Recognition of bacterial ribosomal protein bS20 by a helical minibinder

A helical surface rich in arginine and lysine poses an awkward chemical problem. Its long, flexible side chains offer both charged tips and hydrocarbon stems, and any partner must compete with water for the charges. The bacterial small ribosomal subunit protein bS20 presented such a surface to an 89-residue minibinder.

Target sequence: MAKSKSSVKRARQNRERRARNMSVKSAVKTAVKKVDHAIQSGDREATRQELIQATSMLNKASAKSVIPRRRASRKISRLSRRVSALVKPAEAGL

Starting binder sequence: MLKLKKFKNSEEIREVLIADLEEAEDFIDNNNDPDDIVDEVGDVMTPILSIFLDGEEIQKIAKKALKDAKKHGKKAKKYLKELKKLLKQ

The predicted pose of the binder on its target:
Amino acid sequence: MAKSKSSVKRARQNRERRARNMSVKSAVKTAVKKVDHAIQSGDREATRQELIQATSMLNKASAKSVIPRRRASRKISRLSRRVSALVKPAEAGL
Amino acid sequence: MLKLKKFKNSEEIREVLIADLEEAEDFIDNNNDPDDIVDEVGDVMTPILSIFLDGEEIQKIAKKALKDAKKHGKKAKKYLKELKKLLKQ
Repeated sequence: MAKSKSSVKRARQNRERRARNMSVKSAVKTAVKKVDHAIQSGDREATRQELIQATSMLNKASAKSVIPRRRASRKISRLSRRVSALVKPAEAGL
Repeated sequence: MLKLKKFKNSEEIREVLIADLEEAEDFIDNNNDPDDIVDEVGDVMTPILSIFLDGEEIQKIAKKALKDAKKHGKKAKKYLKELKKLLKQ
């Protein structure tokens, strides 16, 4: 069977959606990596700022259905726990 | 030698990462979707790779875990166990 015009249009729309989703996933990965880089440097304020950005990106990705909500929540929870570990003990060292 | 104490609060961070690795092992045991397994392994390996830049052995094992998750799924779990041992040192 030859492809229909509707089938060709659907295939193009699927490619465009996949490219957009990959771009969002890449941005999320970058934001998360920046949190962990800030943790490694020990910069508490930079880490807090990067956590805000990563959380926003994860919530947006979830709202766009690029990643499942449970997966986004799991990632946010893990990030928050790592940031908390950096912040809490550092208060004693000031 | 493994240099896990090169940054402030490294012991507290190790404890969180160990907990994450334990959660990931349980996740892998209870999930069969390859994409979910790859995402879970990536989620716990990425912070280890970013935080322990000087840990040559940790880097090698974390990269192997990522590679095996993509190819063999649940077989990556052995590397999570190895990383837990290294983080507890």

All structures and outcomes here were computed, with each effect inferred by comparing modelled interfaces rather than by measurement. Each variant was made from, and compared with, the best design so far, called the template.

In the starting complex, the binder's second helix (D20, E23) and third helix (D36, D39, E40, D43) formed salt bridges along a basic stretch of the target comprising R71, R74, K75, R78, R81 and R82. Nearby, binder I13 lay against target I39, R82, A85 and L86, while binder S50 and I51 met target D36.

The first variant combined N9G, D20G and A24Q and was predicted to bind far worse. Binder N9 had donated or accepted a hydrogen bond at the backbone of target L86, D20 had paired with R78, R81 and R82, and A24 had only grazed R78. The variant could not be placed reliably. Exchanging a carboxylate among arginines for helix-weakening glycine was a plausible cause, though it was not tested alone.

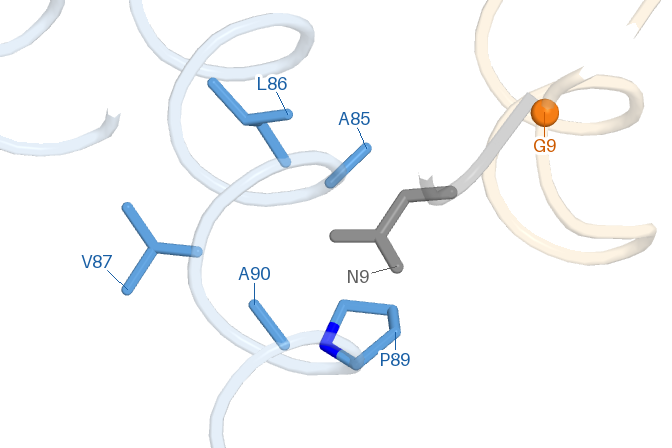
N9G near target A85, L86 and P89, with the variant overlaid on the earlier pose; in close-ups the old side chain is gray, the new one orange and target residues blue. Only one of the repeated predictions is pictured each time, with dashes for its possible hydrogen bonds; the description keeps to bonds found in a majority of the models.

Together, E40K and D43R were expected to hurt greatly. In the third helix, E40 had formed salt bridges with target R74 and R78, and D43 with K75 and R78. The binder now adopted another pose, in which R43 hydrogen-bonded to target N59 and S73 and K40 merely brushed N59. Positive charges facing a positive surface probably disfavored the original arrangement.

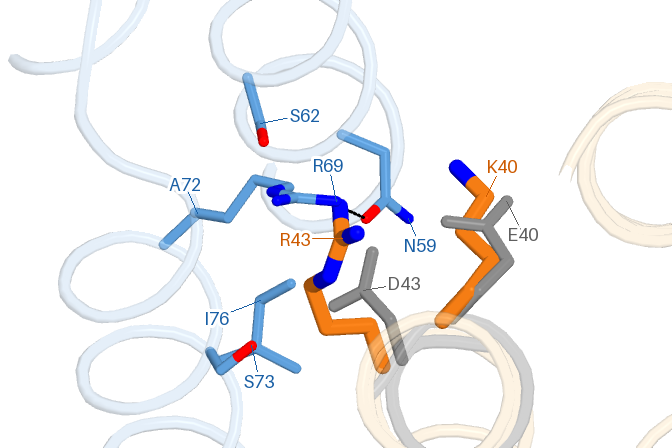
D43R and E40K with target N59, A72, S73 and I76, the old binder overlaid on the new pose.

A variant carrying I13T, E40R and I51E was predicted to bind much worse. It reversed the charge at position 40 and made polar both I13 and I51, which had shared target I39. The binder moved toward the target's N-terminus, with T13 against V8, E51 hydrogen-bonded to S7 and R40 beside the like-charged R18. Lost nonpolar contact and charge repulsion could each have driven the move.

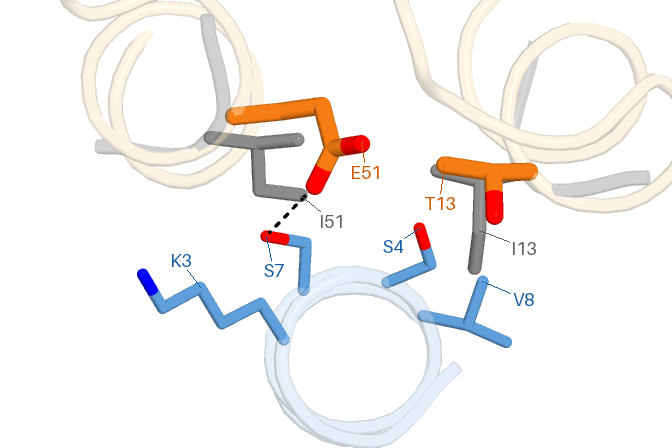
I13T and I51E with target K3, S4, S7 and V8, the old binder overlaid on the new pose.

The edits N9F, V16D and D20Q were predicted to be very harmful. Binder F9 lost the hydrogen bond to target L86 and scarcely reached A85. Where V16 had rested on R81 and R82, D16 formed a salt bridge with R82 alone. Q20 stayed against R78 and hydrogen-bonded to R82, but a neutral amide could not keep the ion pairs of D20. The new acid at 16 apparently failed to offset these losses.

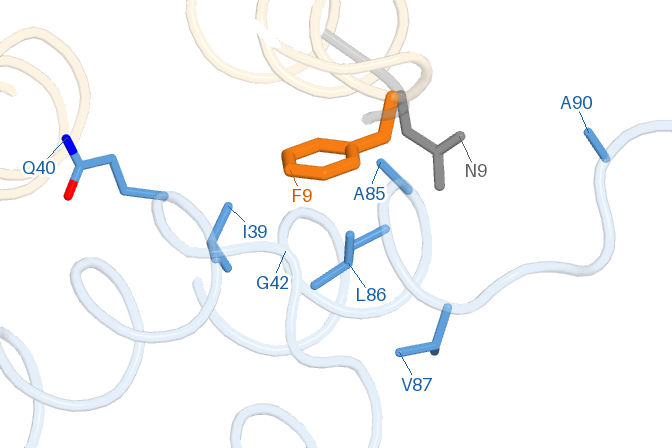
N9F with target I39, Q40, A85 and L86.

Pairing V16E with P47R was expected to hurt severely. Binder V16 and P47, on neighboring helices, had both offered hydrocarbon to target R82, and without them no dependable complex emerged. An arginine at 47 may have repelled R82, and glutamate may have suited its stem less well than valine did.

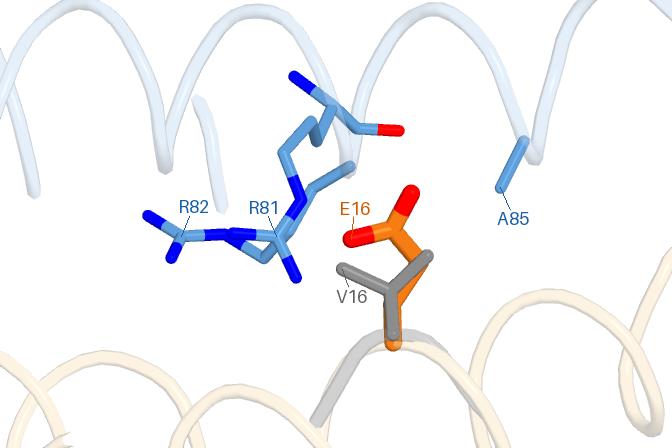
V16E near target R81, R82 and A85, the variant overlaid on the earlier pose.

With N9V, D36Y and D43E, the binder was predicted to bind far worse. V9 made no lasting contact in place of the hydrogen bond to target L86. Binder D36 had paired with R71, whereas Y36 only skimmed P68 and R71. The longer E43 kept the salt bridge to K75 but lost that to R78, suggesting that reach mattered as well as charge.

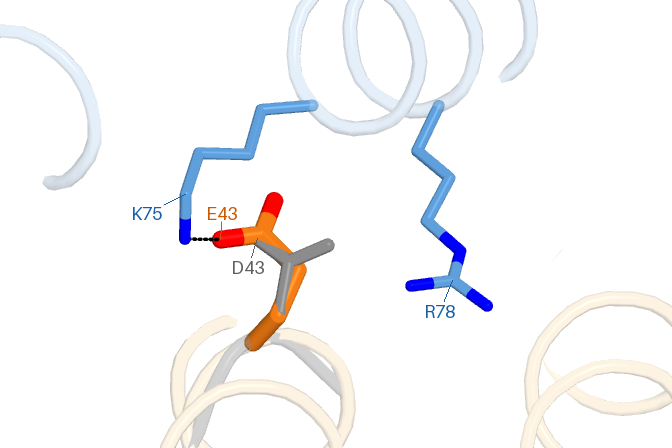
D43E with target K75 and R78.

The combination of N9D, L17F and E40K was predicted to be strongly harmful. It altered the loop residue beside target L86, enlarged a side chain at the edge of R82, and put a cation where the binder had paired with R74 and R78. No pose could be trusted. Charge reversal at 40 had now accompanied several large setbacks, although always alongside other edits.

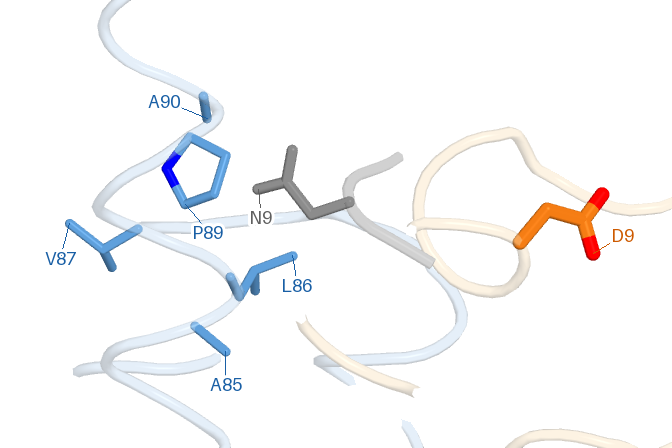
N9D near target A85, L86 and P89, the variant overlaid on the earlier pose.

Next came S10P, E12A and L53G, which were expected to hurt. Binder position 10 remained clear of the target, A12 lay on A85 as E12 had, and G53 gave up a faint contact with Q40. Elsewhere, binder F27 gained contact with R74, but N9 and I13 lost their interactions with L86, and S50 left target D36. Proline and glycine may have shifted the backbone at this end of the interface.

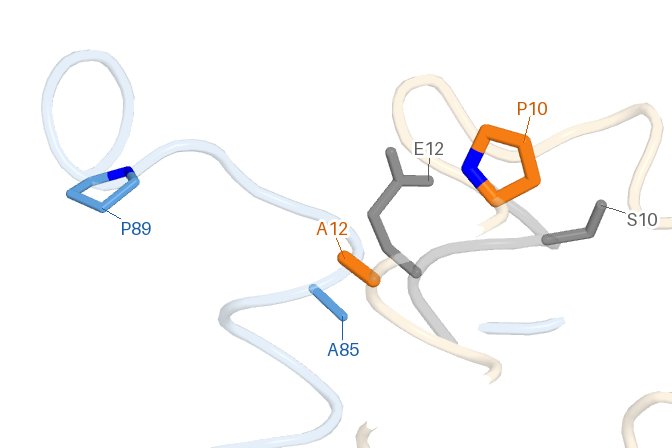
E12A and S10P with target A85 and P89.

The variant with E12G and S50I was predicted to bind better. Binder G12 retained only a trace of contact with target A85. In the third helix, the small, polar S50 had reached just target D36, whereas I50 spread across K33, D36 and H37. A larger nonpolar side chain covering the lysine stem and histidine ring was the likelier source of the gain, though the edits were not separated. Both were carried forward in the new template.

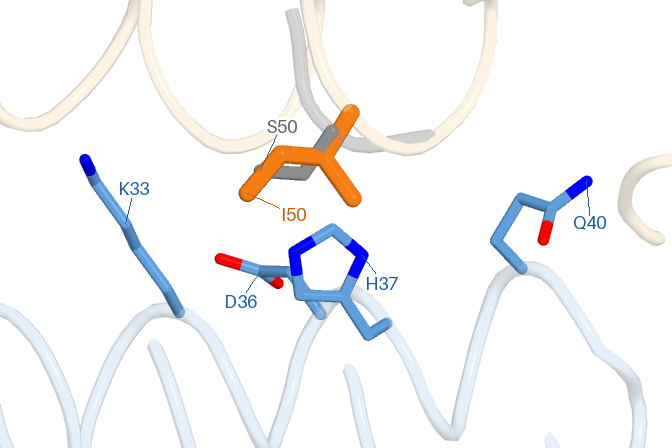
S50I with target K33, D36, H37 and Q40.

On this template, A19I, L53P and H72K were predicted to be very harmful. Binder A19 had lain at the fringe of target R81, while L53, in a loop, and H72, in the fourth helix, had no persistent partner. The variant yielded no reliable pose, and such sparse contacts did not explain why.

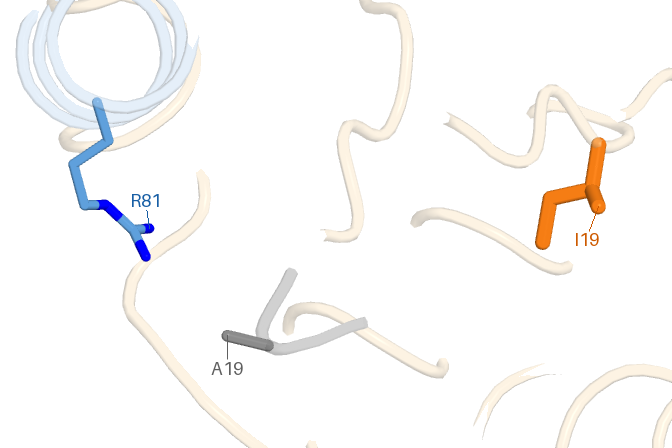
A19I near target R81, the variant overlaid on the earlier pose.

Introducing E40D and V44P was expected to hurt badly. Binder E40 had bridged target R74 and R78, and V44 had just grazed R78; afterward the binding geometry was uncertain. Aspartate kept the charge with a shorter reach, while proline, lacking a backbone NH, could have distorted the helix that carried several interface acids. Either might have been responsible.

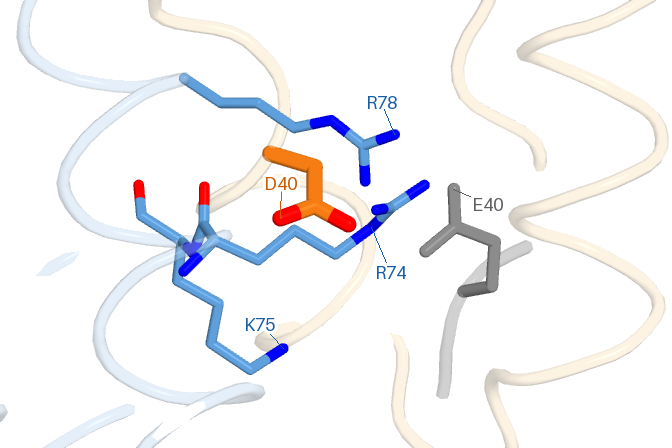
E40D near target R74, K75 and R78, the variant overlaid on the earlier pose.

V16L and D39Q were predicted to be harmless, leaving modelled binding about the same. Binder L16 covered target R81 and R82 as valine had. Q39 traded salt bridges with R71 and K75 for a hydrogen bond to R71. Binder D43 switched from R78 to R71, and D20 and E23 lost their pairing with R81. The charged network seemed able to absorb some rearrangement, but the template was retained.

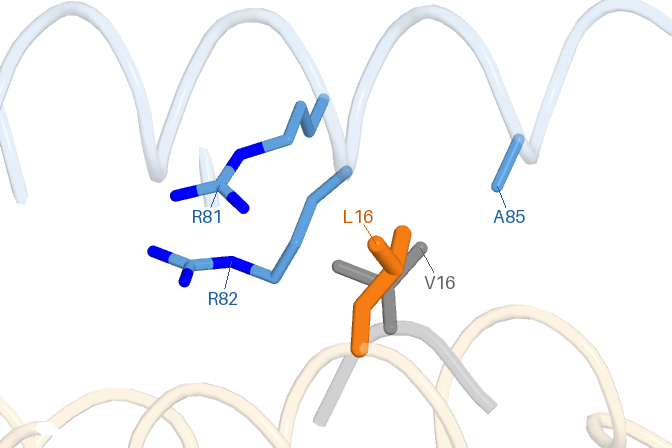
V16L with target R81, R82 and A85.

A variant bearing E11A, D39E and I50L was predicted to bind worse. Binder position 11 stayed off the target. E39 still paired with K75 and touched R71, but lost the salt bridge to the latter, and L50 met the same K33, D36 and H37 as isoleucine. Since glutamine at 39 had been tolerated without that bridge, the contacts gave no clear explanation; side-chain shape may have contributed.

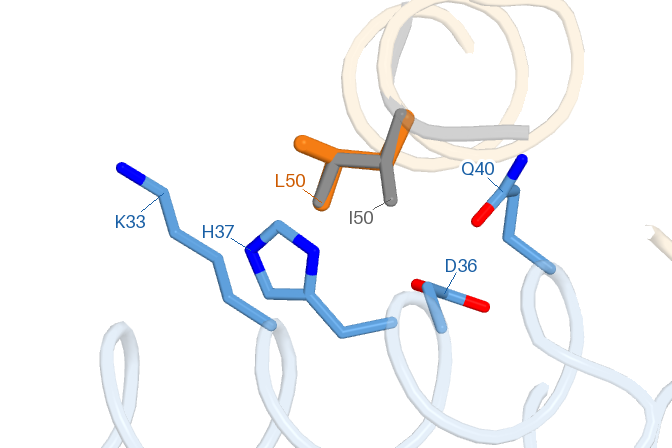
I50L with target K33, D36, H37 and Q40.

The set K5Q, E23L and D43Q was expected to hurt. Binder position 5 had no regular contact before or after. L23 hardly reached target R78 and R81, with which E23 had formed salt bridges. Q43 remained against K75 and R78 and hydrogen-bonded to the K75 backbone, but without ion pairing. Removing acids from both helices probably weakened the match to the basic stretch.

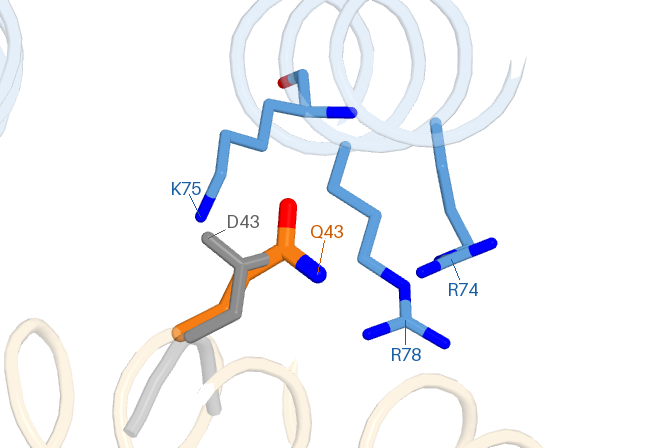
D43Q with target R74, K75 and R78.

F7M, T46E and L53P were together predicted to be helpful. Binder F7 had no stable contact in this template, nor did M7. Whereas T46 had leaned on target K33, E46 formed a salt bridge with K29, plausibly extending the charge complementarity. P53 settled against Q40, and binder P47 gained contact with target D36. Credit could not be divided, but L53P evidently was not harmful in every setting. This variant became the template.

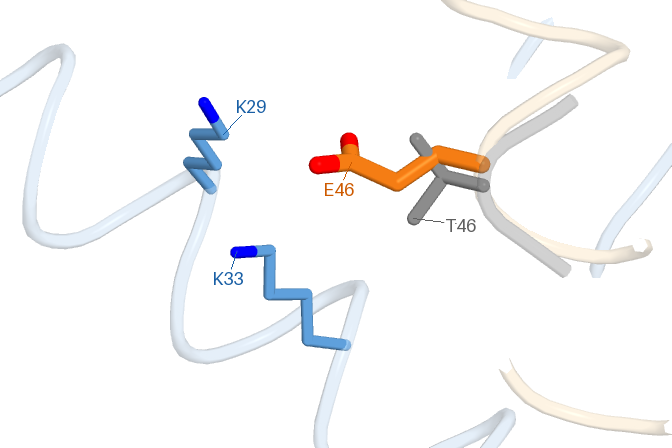
T46E with target K29 and K33.

Adding N9V and G42A was predicted to be harmless, with no clear gain. Binder N9 no longer engaged the target in this template; V9 rested against L86, and position 42 stayed out of contact. The added nonpolar contact was perhaps too peripheral to matter, and neither edit was kept.

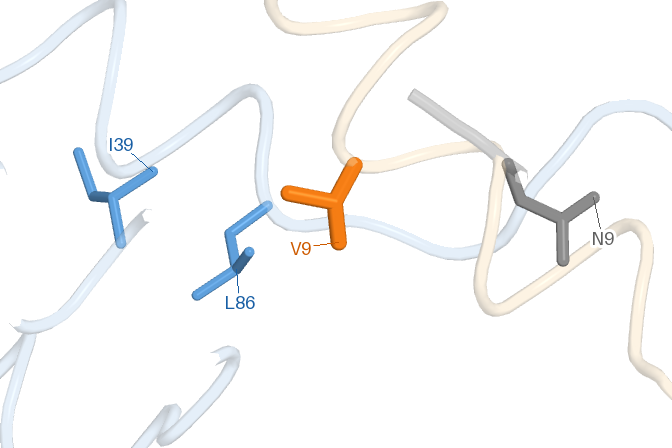
N9V with target I39 and L86, the old binder overlaid on the new pose.

The variant with I13V and A19I was predicted to bind far worse. Binder I13 had fitted among target I39, R82, A85 and L86, and A19 had bordered R81; no credible pose remained. The shorter valine may have underfilled that patch. However, A19I had also appeared in an earlier variant that lost its pose, so bulk at 19 was an equally reasonable suspect.

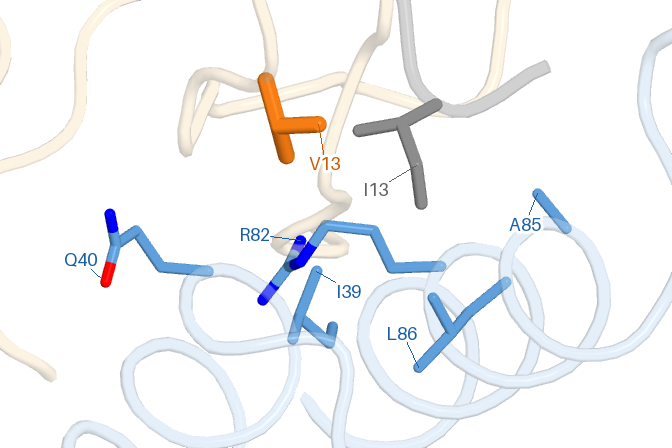
I13V near target I39, R82, A85 and L86, the variant overlaid on the earlier pose.

The best design overall carried F7M, E12G, T46E, S50I and L53P. It was predicted to bind better than the starting design, with a confidently modelled interface.

Final binder sequence: MLKLKKMKNSEGIREVLIADLEEAEDFIDNNNDPDDIVDEVGDVMEPILIIFPDGEEIQKIAKKALKDAKKHGKKAKKYLKELKKLLKQ

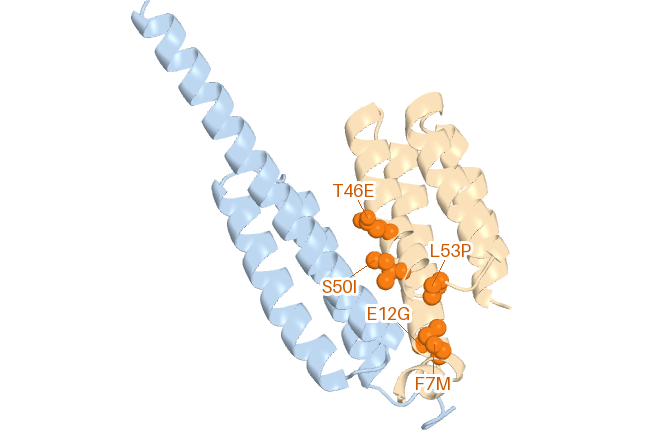
The final complex, with the target pale blue, the binder pale orange and side chains that differ from the start as orange spheres.

For this target, the predictions favored a row of carboxylates flanked by nonpolar side chains. Binder D20 and E23 served the target's R78 and R81, with D20 also reaching R82; E40 served R74 and R78, and D43 served R71 and K75. Position 39, facing R71, appeared to tolerate an amide, while glutamate at 46 could reach K29. The favored nonpolar contacts were binder I13 on the patch around target I39 and L86, valine or leucine at 16 over R81 and R82, P47 and I51 beside target D36, isoleucine at 50 across K33, D36 and H37, and proline at 53 against Q40.

The predictions disfavored variants with positive charge at binder positions 40, 43 or 47, loss of the acids at 20, 23 or 43, smaller or polar residues at 13, charged residues at 16 or 51, isoleucine at 19, or proline at 44. Because every edit was made in company, these preferences remained inferences from combinations.